# A minibinder against a DUF3244 domain-containing protein

The starting design was a 69-residue minibinder that laid a short strand alongside a strand of its target, a DUF3244 domain-containing protein from Prevotella communis. All structures and outcomes here were computed rather than measured, so every effect on binding is a prediction.

Target sequence: MLVMMFTALFSVHANALAPAAPSLTNSSCIPLQVRIFDPTIGSTPFPKSPVHVPDVYQEGHTLTFDESCDECTLRIVNDEDEVEFTTVIMSNTVVLPSTLQGEYEIQIIRGNYCFYGDIEL

Starting design: PSEGEIERIADRLLPELVRRRVERRMRDGWSEIGAPATLPGQMAFFYQSQAYQRLRRRLLRELREALAA

In silico complex, binder last:
Amino acid sequence: MLVMMFTALFSVHANALAPAAPSLTNSSCIPLQVRIFDPTIGSTPFPKSPVHVPDVYQEGHTLTFDESCDECTLRIVNDEDEVEFTTVIMSNTVVLPSTLQGEYEIQIIRGNYCFYGDIEL
Amino acid sequence: PSEGEIERIADRLLPELVRRRVERRMRDGWSEIGAPATLPGQMAFFYQSQAYQRLRRRLLRELREALAA
């Protein structure tokens, strides 16, 4: 279908946002490691239960999550451990701010676990 | 300064930077599940991580820039 045929009748902004962008196909899985929150550091730890590490995929500035990430906190952290972006994961997809450029640590906080990995934006 | 001299300066600075970073994380209650929950254990883990490599690369870049005058 010729998309240009209707641009004069509708706002370009509305129609430009409605069509899905062809930004897909190059998703890559982000390898994740695990930190645990224990405010009593140095106490006698209980044996750790097996934990499901979520699957997270990146394509450009778009992250795609499995269902275990619902309602988890997402953080993008720089090399100074400063949070550059944070949100609660409310859907299977989060689009990161385009102003984030370079190397970051992605963090998904679920309960007492932080699943983290390295991303390039 | 030569690249070797810059690396030697970085190697003298890195242990304190790593210690500060790991101590801050542990003070905030976080530890790597794959290492002992002690400062030496968590530091040893950090030295093997990509976060250490990024810290080292950044430090080397900053030293080159600071010493290029």

Binder residues Gly29 to Ile33 ran along the target from Val34 to Asp38, joined to it by backbone hydrogen bonds. Arginines on the binder's first helix faced an acidic target loop, Asp79 to Asp81. Those on the third helix reached the same loop and the target's Glu103 and Asp118.

## The paired strand and its flanking helices

Step 1 put valine in place of Trp30, on the binder's strand, and the variant was predicted to bind far worse. The tryptophan had rested against target Arg35, Ile36, Phe37 and Cys114. With valine, the binder could not be placed reliably, probably because so small a side chain could not cover the same surface as the indole ring.

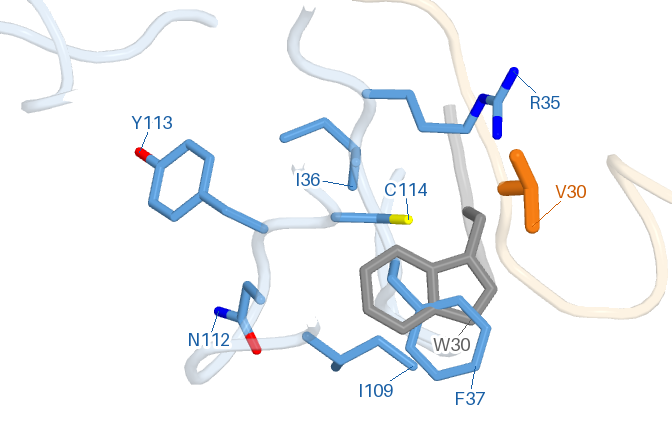
Valine (orange) in place of Trp30 (gray), with target residues in blue, including Arg35, Phe37 and Cys114. Only one of the repeated predictions is pictured each time, with dashes for its possible hydrogen bonds; a bond that most other predictions lack is treated as absent in the text.

In step 2, methionine in place of both Arg24 and Arg54, on the first and third helices, was predicted to weaken binding greatly. Arg24 had bonded to the target's Glu80 backbone and paired with Asp81, while Arg54 had formed salt bridges to Asp79 and Asp118. No dependable pose emerged. Losing positive charge opposite these acids was a plausible cause, though the two effects could not be separated.

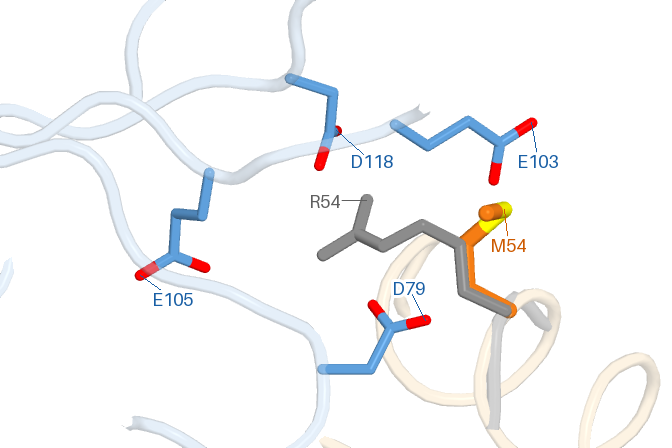
Methionine in place of Arg54, overlaid on the earlier pose, with target Asp79, Glu103 and Asp118.

In step 3, with phenylalanine in place of Ser31 on the strand and lysine in place of Leu55 on the third helix, predicted binding improved. Phe31 kept the backbone hydrogen bond to target Ile36 and added packing against Asp38 and Ile41. Whereas the leucine had made no lasting contact, Lys55 paired with target Glu80, which binder Arg58 released. Binder Trp30 also reached target Asn112. Either the added packing or the new charge pair could have been responsible, and both replacements entered the working design.

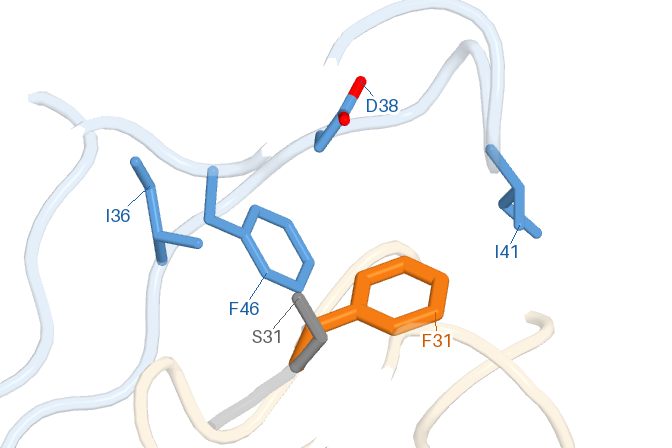
Phenylalanine in place of Ser31, with target Ile36, Asp38 and Ile41.

## The helices and the acidic surface

The binder of step 4, with glycine in place of Arg54 and glutamine in place of Arg58, was a weaker predicted binder than the working design. Gly54 lost the salt bridges to target Asp79 and Asp118, and Gln58 only grazed Asp79, where the arginine had packed. Binder Arg57 also parted from target Glu103. Lost charge pairing may explain the decline, and glycine may also have loosened the third helix.

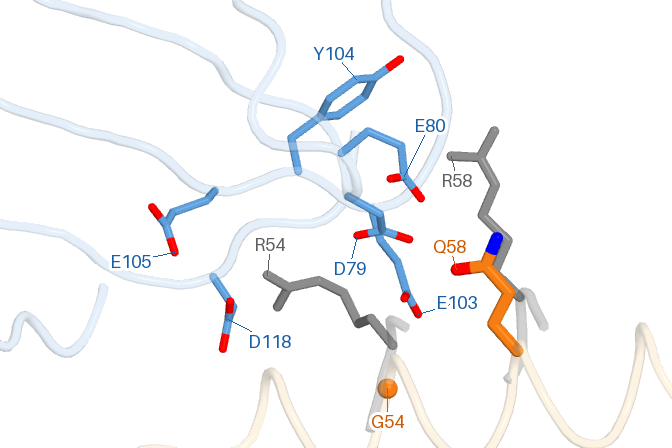
Glycine and glutamine in place of Arg54 and Arg58, with target Asp79, Glu80, Glu103 and Asp118.

Glycine in place of Arg25, on the first helix, compromised the computed affinity in step 5. Although the arginine lay near the like charge of target Arg35, it had packed against that residue and paired with Asp81. Glycine did neither, and the bonds from binder Arg21 to target Asp79 and binder Lys55 to target Glu80 also disappeared. A new salt bridge from binder Arg54 to target Glu105 apparently did not compensate.

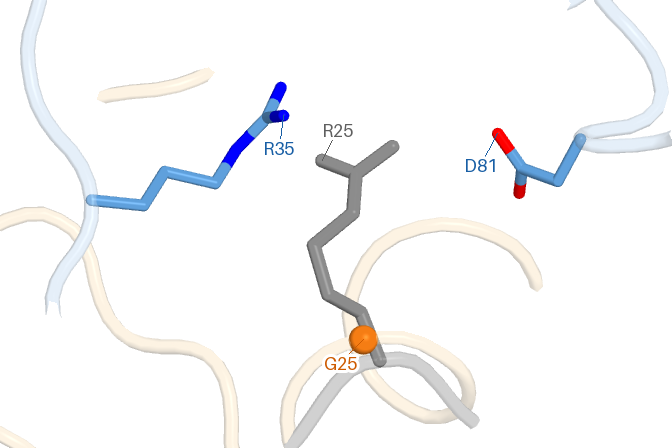
Glycine in place of Arg25, with target Arg35 and Asp81.

In step 6, tyrosine in place of Arg54 and phenylalanine in place of Arg57 seemed to hurt modelled binding. Tyr54 lay against target Glu103 and Asp118 but could not form the arginine's salt bridges. Position 57 exchanged its pairing with Glu103 for contact with target Leu2 and Phe6. Aromatic packing appeared a poor substitute for complementary charge on this helix.

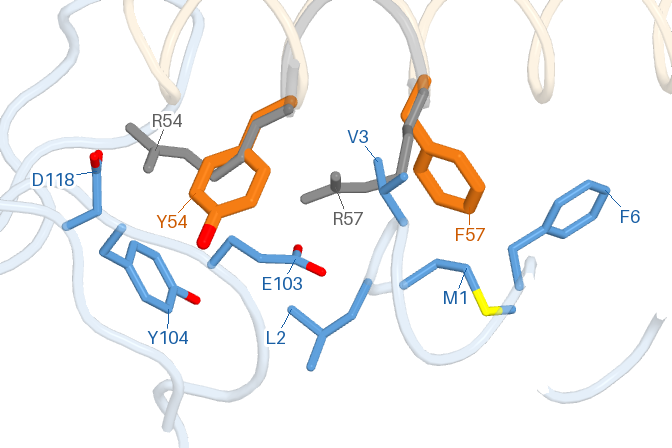
Tyrosine and phenylalanine in place of Arg54 and Arg57, with target Leu2, Phe6, Glu103 and Asp118.

## In and around the strand

Step 7 put leucine in place of Ile33, in the loop just after the strand, and this variant was expected to bind about as well as before. Leucine kept the backbone hydrogen bond to target Val34 and the packing against Val34 and Ile36, as suited a hydrophobic residue of equal size. The working design retained isoleucine.

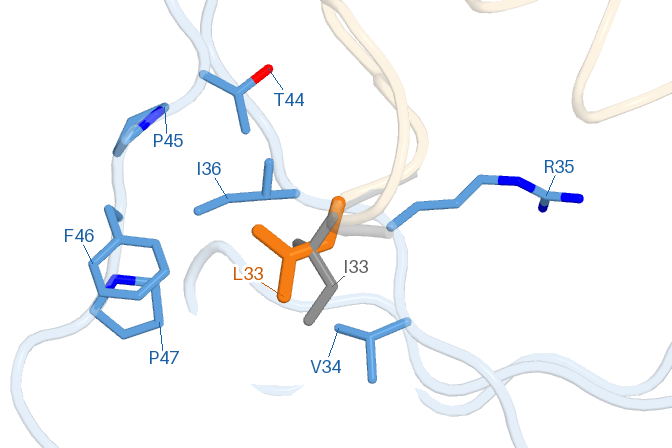
Leucine in place of Ile33, with target Val34, Arg35 and Ile36.

In step 8, isoleucine in place of Asp28 and leucine in place of Phe45 were together predicted to weaken binding severely. Asp28, ending the first helix, had only brushed target Phe37, and Phe45, on the second, had scarcely reached Gln33 and Tyr116. The variant had no trustworthy pose, which such slight contacts did not explain. One or both residues may have supported the binder's own shape.

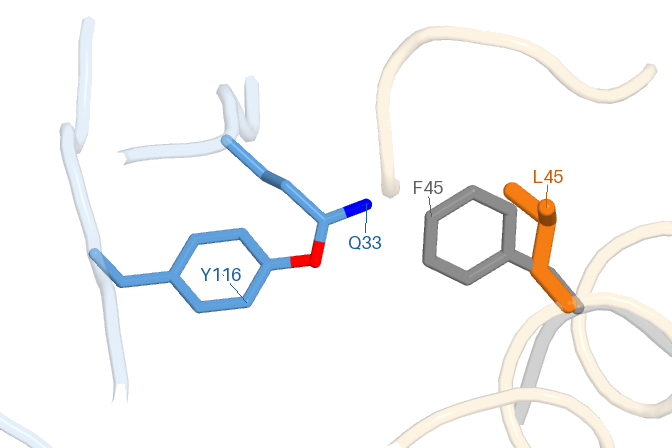
Leucine in place of Phe45, overlaid on the earlier pose, with target Gln33 and Tyr116.

With glutamate in place of Ala37, in a binder loop, computed binding improved in step 9. The alanine had touched target Phe46, whereas the glutamate lay against Asp38, and binder Arg24 lost its salt bridge to target Asp81. These contacts did not account for the gain, since neighbouring acids ordinarily repel. Glu37 was carried forward.

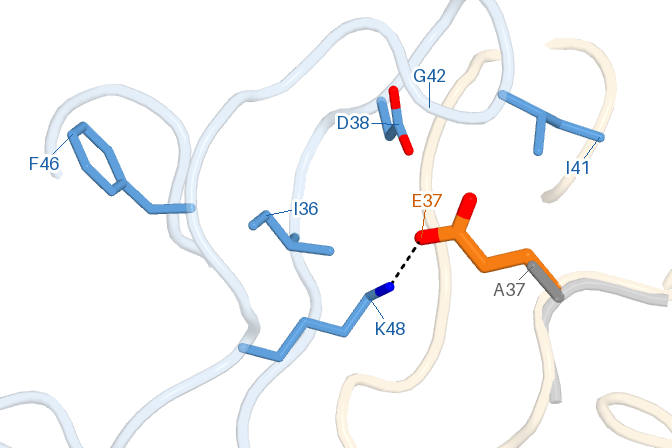
Glutamate in place of Ala37, with target Asp38, Phe46 and Lys48.

The binder of step 10, with arginine in place of Glu32 on the strand, was predicted to be far weaker than the working design. The glutamate had packed against target Arg35 and Tyr116, forming a salt bridge with the former and a hydrogen bond with the latter. Reversing its charge presumably set arginine against arginine, and no convincing complex remained.

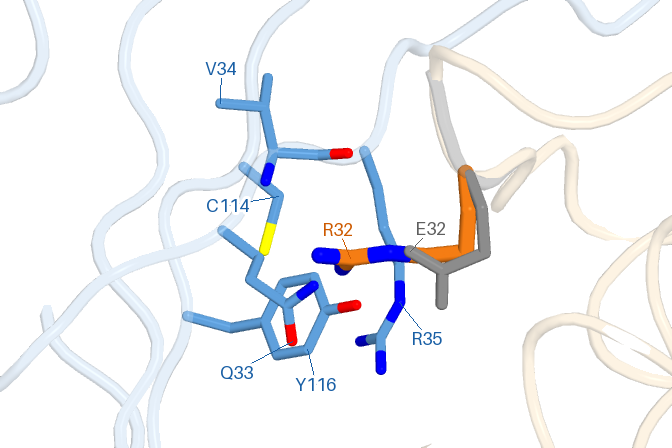
Arginine in place of Glu32, overlaid on the earlier pose, with target Arg35 and Tyr116.

Valine in place of Ile33 left the expected affinity about the same in step 11. The backbone bond to target Val34 persisted, and the smaller residue met Val34, Arg35 and Ile36. Together with the leucine result, this suggested that several aliphatic shapes would serve. Isoleucine again stayed.

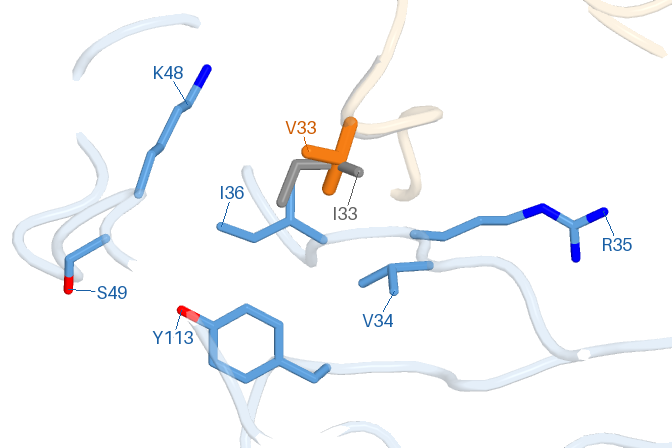
Valine in place of Ile33, with target Val34, Arg35 and Ile36.

## The helical contacts and the turn into the strand

In step 12, phenylalanine in place of Arg57, now alone, seemed to hurt predicted binding. The salt bridge to target Glu103 vanished, and this time the ring found no steady partner. Binder Arg54 took up Glu103 and binder Arg24 regained target Asp81, so the decline despite these gains suggested that Arg57 was useful in its own right.

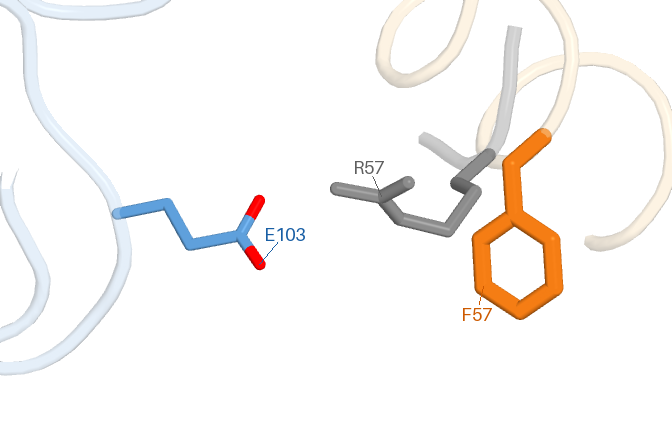
Phenylalanine in place of Arg57, with target Glu103.

Step 13 put phenylalanine in place of Gly29, between the first helix and the strand, and the variant was modelled as binding far worse. The glycine had made a backbone hydrogen bond to target Asp38, and without it the binder's position became uncertain. Glycine adopts backbone angles that other residues disfavor, so this turn may have needed that freedom or simply lacked room for a side chain.

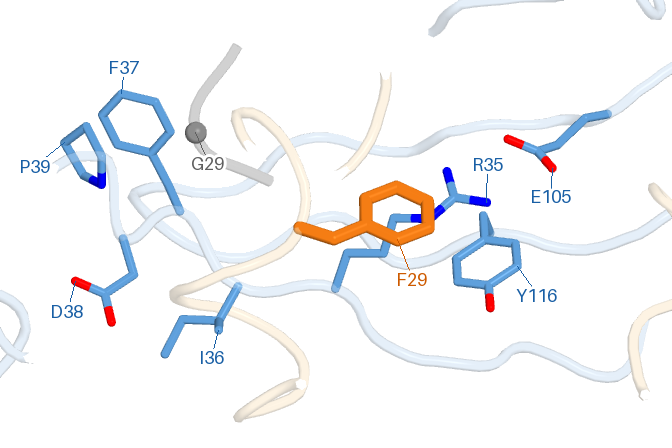
Phenylalanine in place of Gly29, overlaid on the earlier pose, with target Phe37, Asp38 and Pro39.

In step 14, glutamine in place of Arg21, on the first helix, was predicted to strengthen binding. Glutamine preserved the hydrogen bond to the target's Asp79 backbone and still lay against Asp81, with a hydrogen bond replacing the salt bridge. Binder Arg25 stopped packing against target Arg35. The shorter, neutral amide may have satisfied the acidic loop while easing the crowding of positive charges on this helix. Gln21 joined the working design.

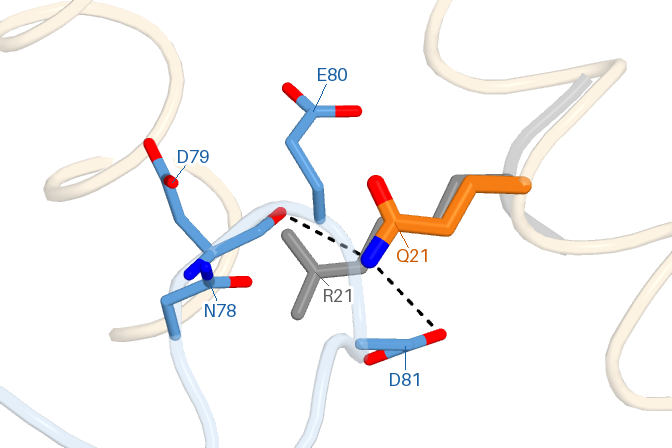
Glutamine in place of Arg21, with target Asp79, Glu80 and Asp81.

With isoleucine in place of Gly29 and leucine in place of Arg54, computed binding was greatly impaired in step 15. Gly29 had bonded to target Asp38, while Arg54 had touched Glu103 and paired with Asp118. No reliable arrangement was found for the variant. Step 13 suggested that losing the glycine could suffice, leaving the leucine's share unknown.

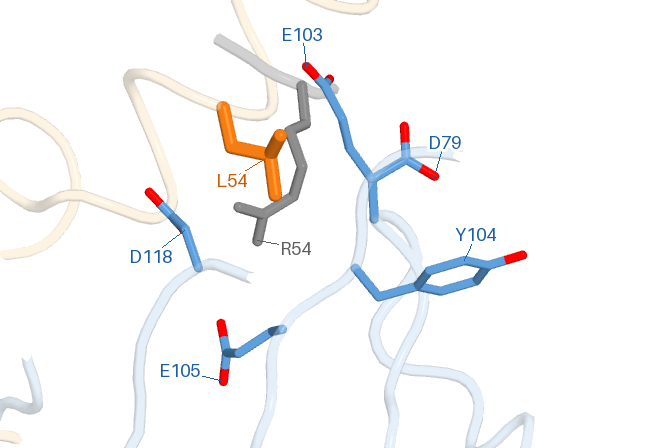
Leucine in place of Arg54, with target Asp79, Glu103 and Asp118.

The binder of step 16, with glutamate in place of Gln21 and aspartate in place of Gln50, was far weaker in prediction than the working design. Glu21 lost the hydrogen bonds to target Asp79 and Asp81. Asp50, on the third helix, still touched target Asp118 but now brought a like charge to it. Binder Arg25 and Lys55 also lost their salt bridges. Repulsion from the acidic surface was a likely cause, though neither replacement was tested alone.

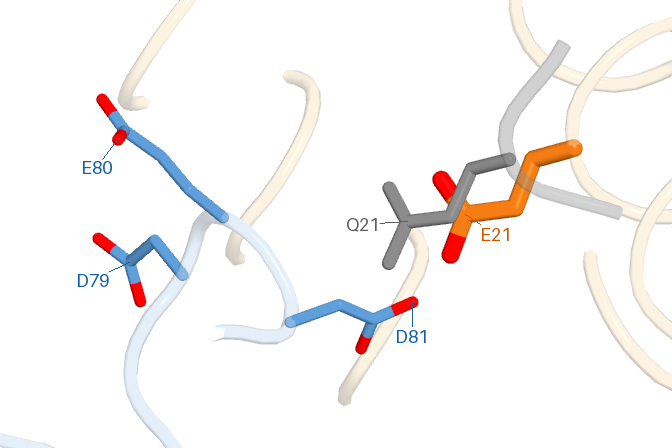
Glutamate in place of Gln21, with target Asp79, Glu80 and Asp81.

## The whole interface

The best design was that of step 14, carrying Gln21, Phe31, Glu37 and Lys55. It was predicted to bind far better than the starting design, and its interface was modelled with confidence.

Final design: PSEGEIERIADRLLPELVRRQVERRMRDGWFEIGAPETLPGQMAFFYQSQAYQRKRRRLLRELREALAA

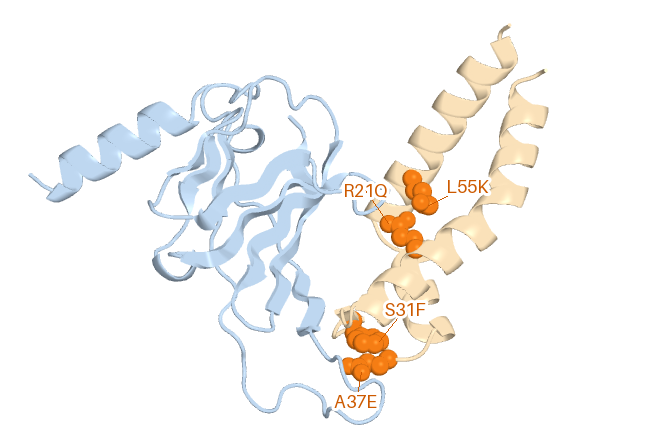
The final complex, with the target pale blue, the binder pale orange and the side chains changed from the start as orange spheres.

The predictions favored a binder strand paired with the target from Val34 to Asp38. On the binder, this meant glycine at 29, a broad tryptophan ring at 30, glutamate at 32 facing target Arg35 and Tyr116, and an aliphatic residue at 33. Phenylalanine at 31 and lysine at 55 were favored as a pair, and glutamate at 37 for reasons that remained unclear.

Opposite the target's acidic surface, the predictions favored a neutral hydrogen-bonding glutamine at binder position 21 and arginines at 25 and 57. Arginine probably also suited 54, although it was never replaced alone. They disfavored shrinking Trp30, putting bulk at Gly29, reversing the charge of Glu32, replacing Asp28 and Phe45 together, and placing acids at both 21 and 50.